Engineer: The target is a DUF2147 domain-containing protein from Ramlibacter, or possibly one domain of it: MRRLLALLLLACAGTAGAQAPCPEAWEVTTEQMLGVWHAQFAGEWDTTIVLLEKHPDYAGNFRGGVKRAGGVSQATGDVDEGDFTLEESADGVHITAAWIGEVVDGSCGKEIRGTWKADGAKEGKDFVLRKVTPAAPR

The starting nanobody, numbered sequentially along its chain, is: QVQLQESGGGLVEAGGSLRLSCLGSGLISRLYLRGWFRQAPGKEREFVASILLATGITNYADSVKGRFTISRDNAKNTVYLQMSSLKPEDTAVYYCAGASVYDPDVWGQGTQVTVSS

In silico complex, binder last:
Amino acid sequence: MRRLLALLLLACAGTAGAQAPCPEAWEVTTEQMLGVWHAQFAGEWDTTIVLLEKHPDYAGNFRGGVKRAGGVSQATGDVDEGDFTLEESADGVHITAAWIGEVVDGSCGKEIRGTWKADGAKEGKDFVLRKVTPAAPR
Amino acid sequence: QVQLQESGGGLVEAGGSLRLSCLGSGLISRLYLRGWFRQAPGKEREFVASILLATGITNYADSVKGRFTISRDNAKNTVYLQMSSLKPEDTAVYYCAGASVYDPDVWGQGTQVTVSS
Repeated sequence: MRRLLALLLLACAGTAGAQAPCPEAWEVTTEQMLGVWHAQFAGEWDTTIVLLEKHPDYAGNFRGGVKRAGGVSQATGDVDEGDFTLEESADGVHITAAWIGEVVDGSCGKEIRGTWKADGAKEGKDFVLRKVTPAAPR
Repeated sequence: QVQLQESGGGLVEAGGSLRLSCLGSGLISRLYLRGWFRQAPGKEREFVASILLATGITNYADSVKGRFTISRDNAKNTVYLQMSSLKPEDTAVYYCAGASVYDPDVWGQGTQVTVSS
């Protein structure tokens, strides 16, 4: 009796996060961030790809890489109450660039907006990250 | 692997309209982004417009906003560029392009657009 009510309450409470297919921006989890993202900079053909996977040592983080025409940099970051941070490194030690942004309200955790900045640069560039969903095969 | 073929170029008067098409063949499901570039004689190739194939979200160079519209028909593996209010400055070879996660960008051979004054 109490276990059935708890399952029903978890199903209802799941709309606030764990069971919802479309999380609120502040509810997005590390797990929901995993996958392939495209970076867009206004007025540019930008084919930069952000690849996020589970961090092997820290469950609250993701790691991955930033793929550009010239190669792939290493990256580590997190999402915390909708705040997105990703730091790039060429050698795994020194930060070469940072992505700082927020999950977009109403995007179901699939869009992030913010500023990318190379280390030592005076100004950053505004970005939109969108989760890549390849067109269905035909 | 992936091949892109432009069509629809030609000669048009200033103020006129033209529609370019870009047909994809081969492993086109690897593409997530398609778009258009142009190159005028003696100039570097420049970005014109792009579209995310899954969502239809677009991006435009400032010089063409409000005049050009990119669209796609995923069932026909085709991306379009509707050009309106054409100016002599739009004269160029137009290239379509595609991007995938793990492979280099793919380019068409180009189609000439000439806008007479």

Analyst: Every structure and outcome here is computed, with no binding measurements behind it.

Engineer: Estimate whether tryptophan in place of the binder's Gly35, together with histidine in place of Ala99, improves, impairs or maintains binding.

Analyst: Likely impairs. Gly35 in CDR1 grazes the target's Trp45, and Ala99 in CDR3 rests against Trp45 and Thr47. The variant has no reliable pose. Larger side chains may crowd Trp45, though either replacement could be responsible.

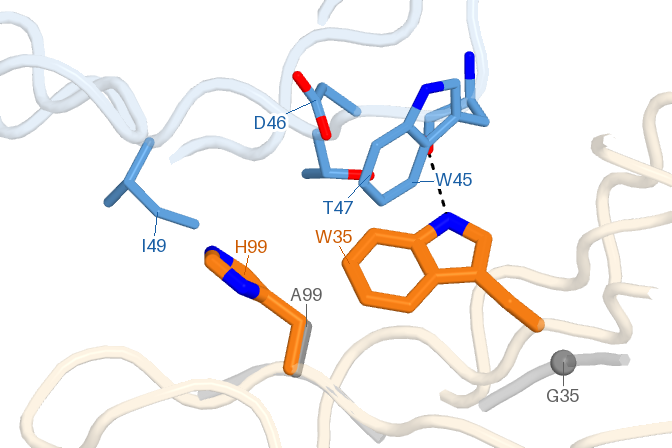
Histidine at 99 and tryptophan at 35 near the target's Trp45 and Thr47, with old side chains gray, new ones orange and target residues blue. These views use one predicted model apiece and draw its polar contacts as dashes; some don't hold up in repeat predictions, and the text doesn't count them.

Engineer: Can you tell me whether valine in place of Ala54 improves or worsens binding?

Analyst: It is predicted to worsen it. Ala54 in CDR2 lies against the target's Thr133, and with valine the placement becomes uncertain. A branched side chain may be too wide there.

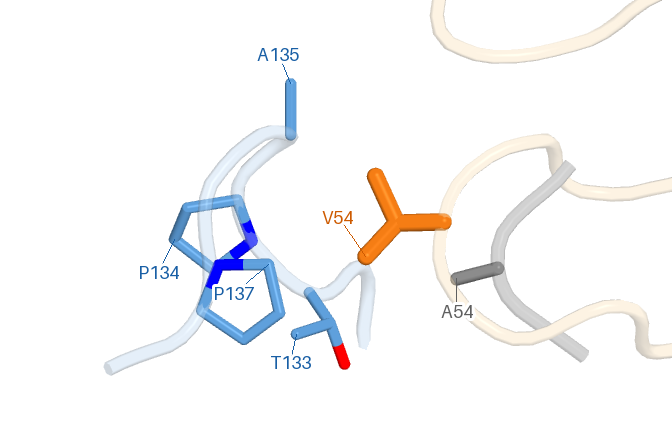
Valine in place of Ala54, near the target's Thr133, Pro134, Ala135 and Pro137.

Engineer: Rate threonine in place of Ile57: helps, hurts or neutral?

Analyst: Hurts, by prediction. Ile57 in CDR2 leans on the target's Arg130, and the variant has no dependable pose. Threonine offers less nonpolar surface to the arginine's carbon chain, which may matter in this design.

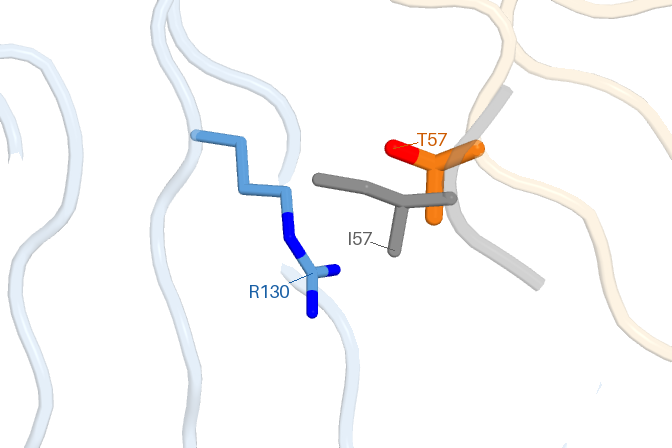
Threonine in place of Ile57, beside the target's Arg130.

Engineer: Could you give me your verdict on tryptophan in place of Ser100: a help, a hindrance or neither?

Analyst: A predicted hindrance. Ser100 in CDR3 has no lasting contact with the target, yet tryptophan leaves the complex poorly defined. The contacts don't explain why.

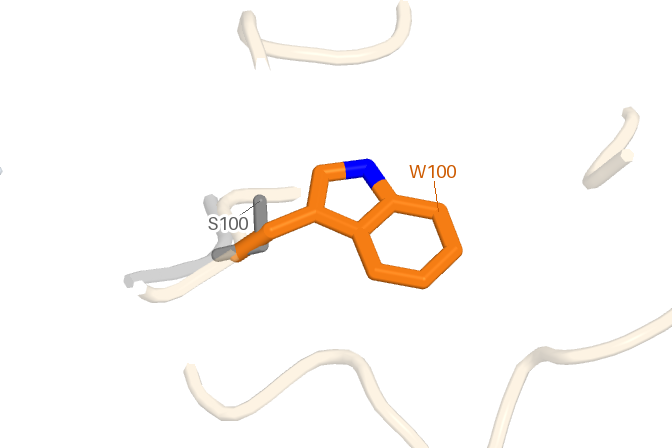
Tryptophan in place of Ser100, with no target residue close enough to draw.

Engineer: Estimate the effect of valine in place of Asn59 along with aspartate in place of Val101.

Analyst: They likely impair binding. Asn59 in CDR2 touches the target's Gln40 and hydrogen-bonds to the backbone of Phe41, Gly43 and Glu44. Val101 in CDR3 meets the target's Val36, and its backbone bonds to Lys67. No trustworthy pose remains. Valine's side chain cannot hydrogen-bond, and aspartate brings charge to a nonpolar contact, so either could be costly.

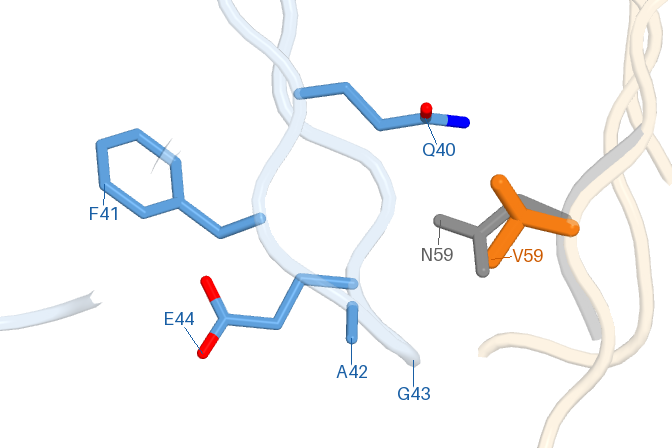
Valine in place of Asn59, laid onto the earlier pose, near the target's Gln40 through Glu44.

Engineer: Does isoleucine in place of Gly98 improve or worsen binding?

Analyst: Worsens it, in the model. Gly98 in CDR3 just brushes the target's Trp45, and the variant finds no convincing placement. There may be no room for a side chain, or the loop may need glycine's flexibility.

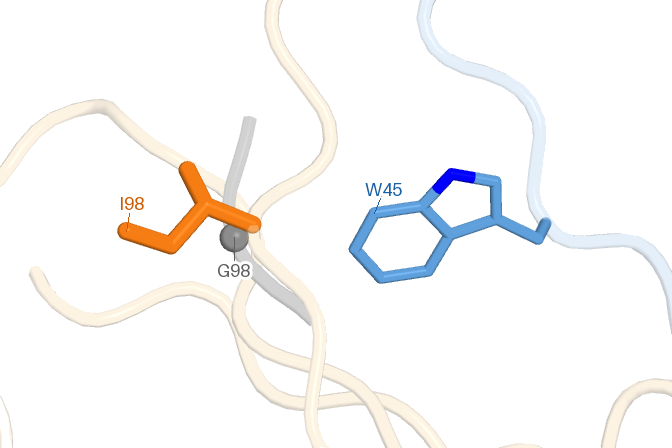
Isoleucine in place of Gly98, laid onto the earlier pose, beside the target's Trp45.

Engineer: Rate methionine in place of Leu33, combined with threonine in place of Ile57.

Analyst: A large predicted help, and this becomes the running best. Leu33 in CDR1 contacts the target's Trp45; methionine keeps that and also reaches His38. Thr57 still meets Arg130, now joined by the binder's Leu52. The gain comes despite Asn59 losing its bonds to Phe41 and Gly43, and Ala99 leaving Thr47.

Threonine alone fared worse, so methionine makes the difference in this setting. Its flexible, unbranched chain may fit better against the aromatic rings.

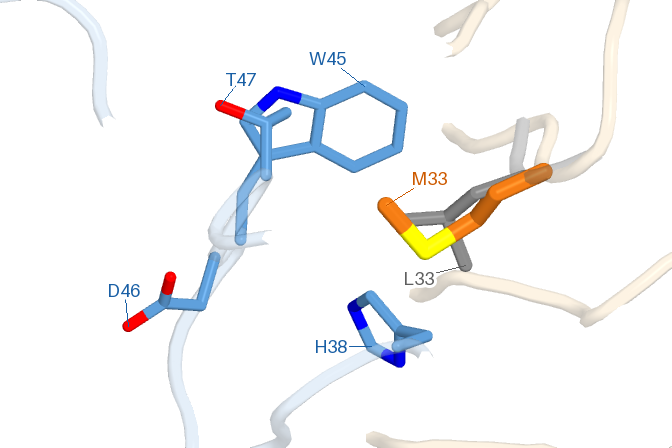
Methionine in place of Leu33, near the target's His38, Trp45, Asp46 and Thr47.

Engineer: What is your verdict on phenylalanine in place of Tyr102?

Analyst: A major hindrance to predicted binding. Tyr102 in CDR3 only skims the target's Leu51 and Lys67, yet removing its hydroxyl leaves no reliable pose. Such faint contacts don't account for so large a drop.

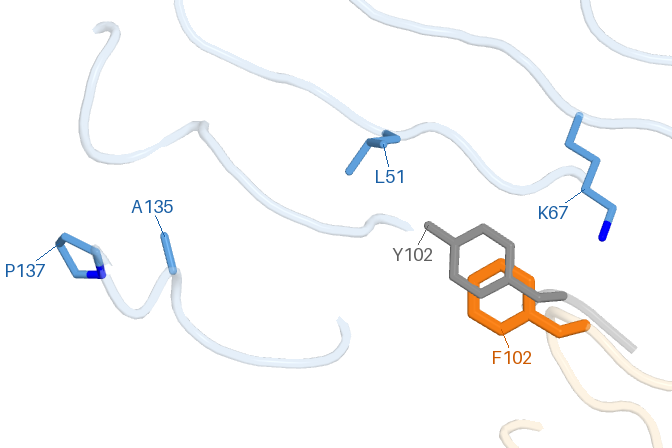
Phenylalanine in place of Tyr102, near the target's Leu51, Lys67, Ala135 and Pro137.

Engineer: Estimate what glutamate in place of Thr55 and proline in place of Thr58 do to binding.

Analyst: They likely improve it, and both join the running best. Neither CDR2 threonine holds a steady contact, nor does Pro58, while Glu55 lightly touches the target's Lys131. Asn59 regains its bonds to Phe41 and Gly43, and Val101 picks up the target's Ile49. Meanwhile Tyr32 leaves the target's Val132, and Thr57 eases off Arg130.

Glutamate may complement the positive charge of Arg130 and Lys131, and proline may stiffen the backbone next to Asn59. This variant cannot separate the two.

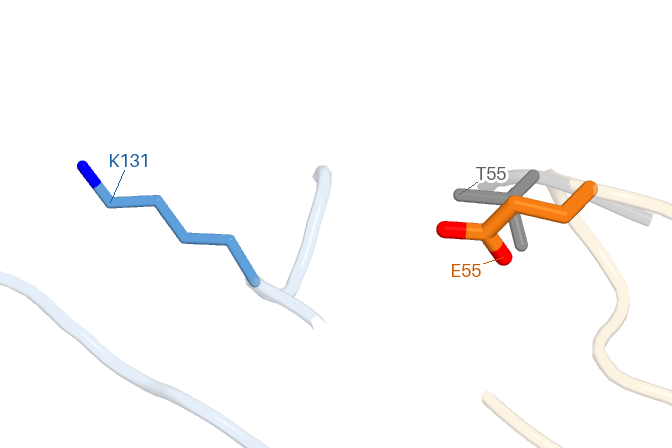
Glutamate in place of Thr55, beside the target's Lys131.

Engineer: Can you tell me whether methionine in place of Arg34 improves or worsens binding?

Analyst: Neither; the prediction looks neutral, and the running best keeps arginine. Both side chains at this CDR1 position make only glancing contact with the target's Trp45, so the charge seems to matter little.

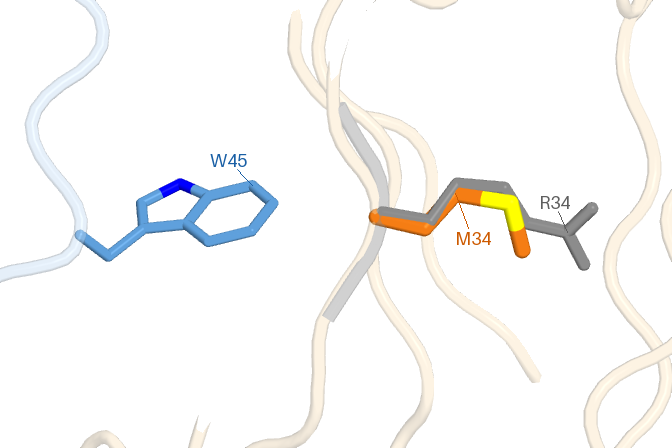
Methionine in place of Arg34, near the target's Trp45.

Engineer: Rate phenylalanine in place of Gly98.

Analyst: It is expected to hurt badly. Glycine's light touch on the target's Trp45 gives way to an uncertain pose. An aromatic ring might seem a natural partner for tryptophan, but as with isoleucine, the position appears not to accept bulk.

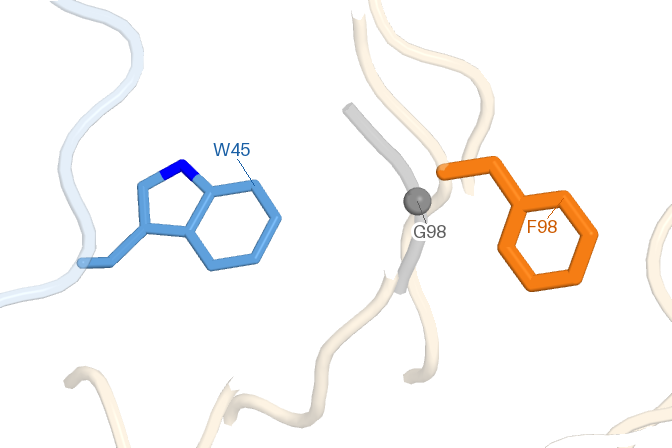
Phenylalanine in place of Gly98, beside the target's Trp45.

Engineer: And your verdict on methionine in place of Ala97 with leucine in place of Gly98?

Analyst: A severe hindrance, as modelled. Ala97 in CDR3 sits against the target's Trp45, with Gly98 alongside, and enlarging both leaves no credible pose. Losing the glycine could be enough, so this says little about methionine.

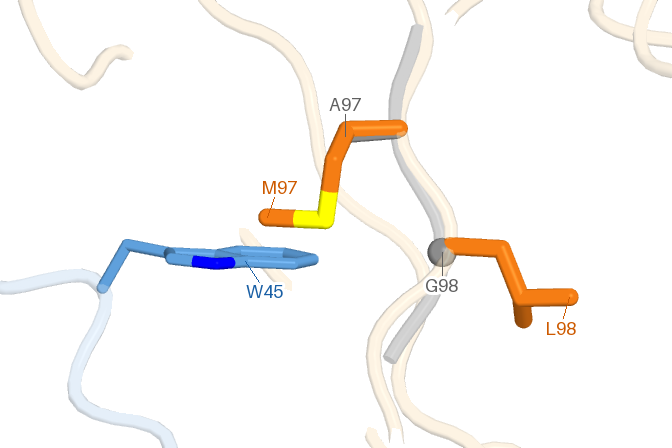
Methionine at 97 and leucine at 98, laid onto the earlier pose, by the target's Trp45.

Engineer: Estimate whether valine in place of Thr57 improves, impairs or maintains binding.

Analyst: Likely improves, so valine enters the running best. Threonine now only grazes the target's Arg130, whereas valine settles against it. The two are similar in shape, but valine has a methyl where threonine has a hydroxyl. Along with isoleucine's earlier advantage over threonine, this suggests a preference for nonpolar surface here.

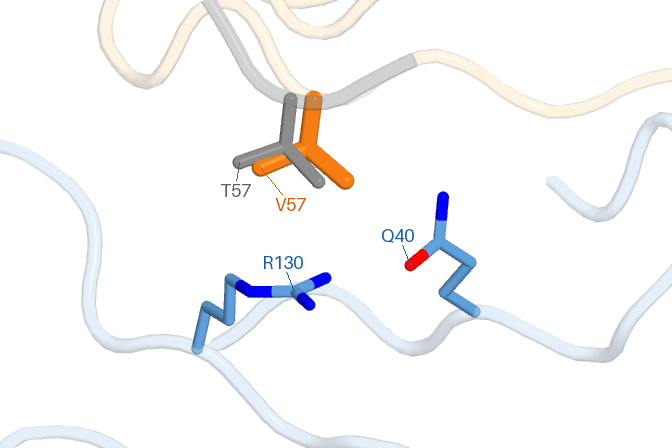
Valine in place of Thr57, near the target's Gln40 and Arg130.

Engineer: Do serine in place of Tyr32 and phenylalanine in place of Asn59 improve or worsen binding?

Analyst: They worsen predicted binding sharply. Tyr32 in CDR1 covers the target's His38 and Ile49, while Asn59 touches Ala42 and bonds to the surrounding loop backbone. The variant cannot be placed reliably. Serine gives up the ring and phenylalanine the hydrogen-bonding amide, and either loss might suffice.

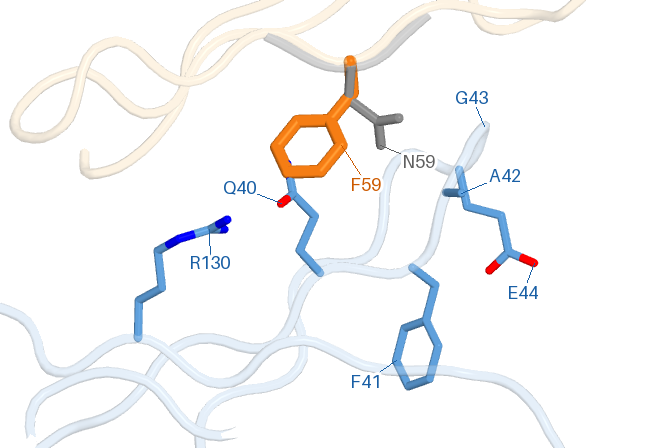
Phenylalanine in place of Asn59, laid onto the earlier pose, near the target's Gln40 through Glu44 and Arg130.

Engineer: Rate leucine in place of Met33 plus phenylalanine in place of Tyr102.

Analyst: The pair hurts, by prediction. Leucine keeps methionine's contact with the target's Trp45, and Ala99 regains Thr47. However, Tyr102 in the running best lies against the target's Arg138, while phenylalanine only brushes Lys67. The hydroxyl may help position the ring, but both replacements look unfavorable from earlier variants, so the cost cannot be assigned.

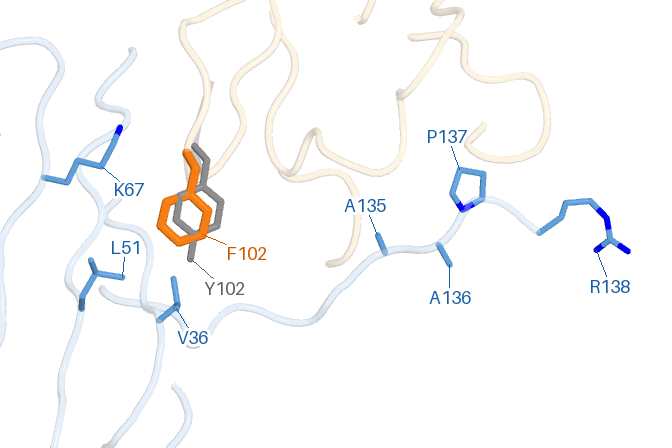
Phenylalanine in place of Tyr102, with the target's Val36, Leu51, Lys67 and Ala135 through Arg138.

Engineer: Could you give me a verdict on leucine in place of Ala97 with lysine in place of Gly98?

Analyst: A large hindrance is predicted. The small residues adjoining the target's Trp45 both become bulky, and no dependable pose emerges. Charged lysine in this pairing doesn't rescue position 98, which again points to size or backbone shape.

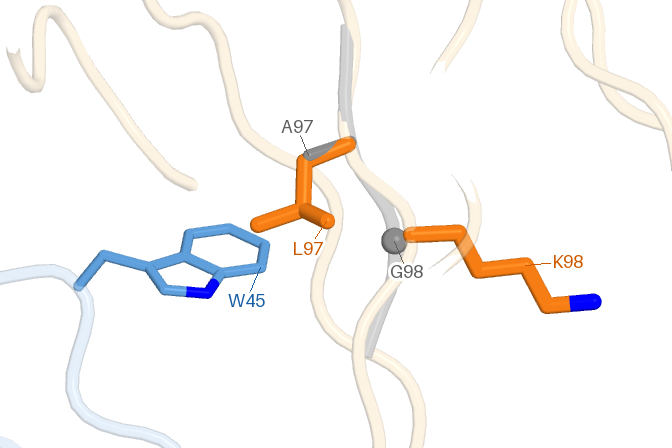
Leucine at 97 and lysine at 98, laid onto the earlier pose, by the target's Trp45.

Engineer: Estimate the effect of phenylalanine in place of Asp105.

Analyst: It likely impairs binding greatly. Asp105 in CDR3 both touches and hydrogen-bonds to the target's Trp45, and with phenylalanine the pose is in doubt. A carboxylate can accept a bond from tryptophan's ring NH, a role that phenylalanine probably cannot make up for with bulk.

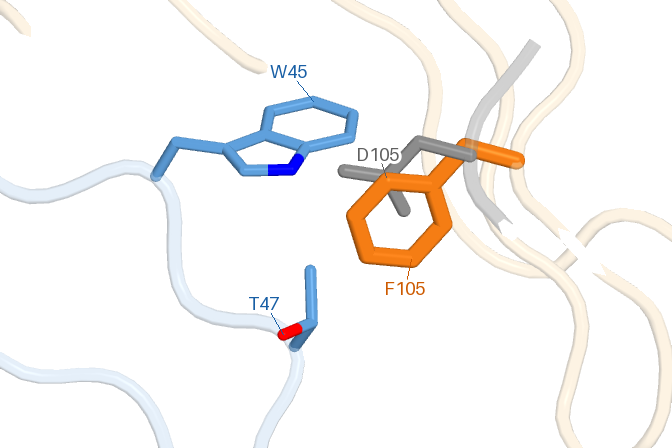
Phenylalanine in place of Asp105, near the target's Trp45 and Thr47.

Engineer: Can you tell me whether serine in place of Glu55 improves or worsens binding?

Analyst: It is expected to worsen it. In the running best, Glu55 rests on the target's Arg130, whereas serine keeps no steady contact. The target's His38 also trades Leu52 for Met33 as a partner. Since Pro58 is still present, glutamate appears to contribute in its own right, plausibly through reach and negative charge.

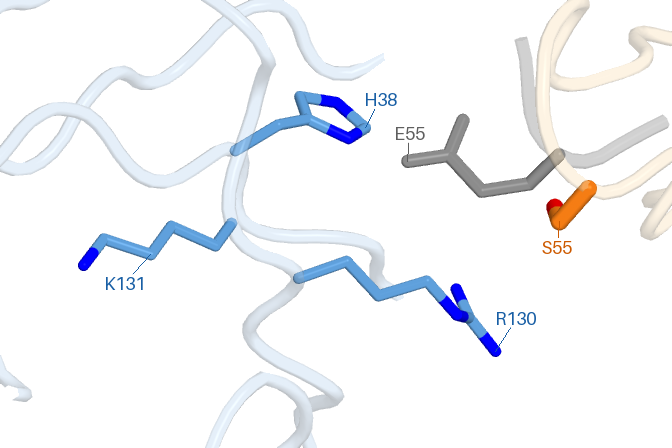
Serine in place of Glu55, near the target's His38, Arg130 and Lys131.

Engineer: Which design is best overall?

Analyst: The one carrying Met33, Glu55, Val57 and Pro58. It is predicted to bind far better than the start, with a confidently modelled interface. Its sequence is: QVQLQESGGGLVEAGGSLRLSCLGSGLISRLYMRGWFRQAPGKEREFVASILLAEGVPNYADSVKGRFTISRDNAKNTVYLQMSSLKPEDTAVYYCAGASVYDPDVWGQGTQVTVSS

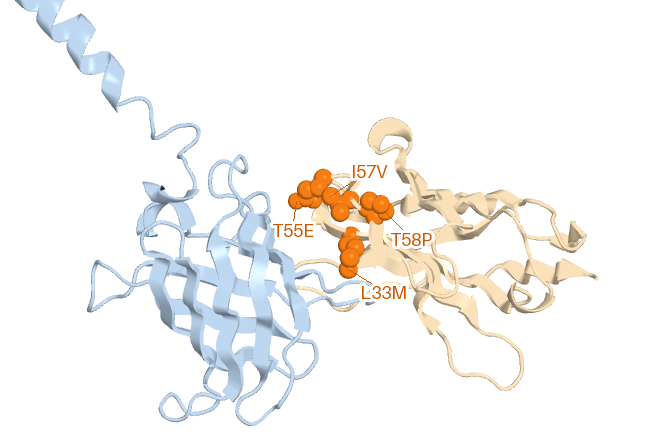
The whole final complex, with the target pale blue, the binder pale orange and side chains that differ from the start as orange spheres.

Engineer: What does this target want from a binder?

Analyst: The predictions favor a close fit around the target's Trp45. The binder surrounds it with Met33, Ser50, Ala97, Ala99 and the framework's Phe37 and Phe47, while Asp105 supplies a hydrogen bond. Flexible methionine is favored at 33, and glycine at 98.

On the target's strands, they favor nonpolar Leu52 and Val57 against Arg130, with acidic Glu55 beside it. The ring of Tyr32 covers His38 and Ile49, and Val101 meets Val36 and Ile49 while its backbone bonds to Lys67. In the target's loops, the backbone of Phe41, Gly43 and Glu44 takes hydrogen bonds from Asn59, and Arg138 meets Tyr102. The case for Tyr32, Pro58, Asn59 and Val101 is less direct, since each changes only in a pair.

The predictions argue against adding bulk around Trp45, above all at binder position 98, and against valine at 54 or tryptophan at 100. They also disfavor giving up the carboxylates at 55 and 105 or the hydroxyl at 102.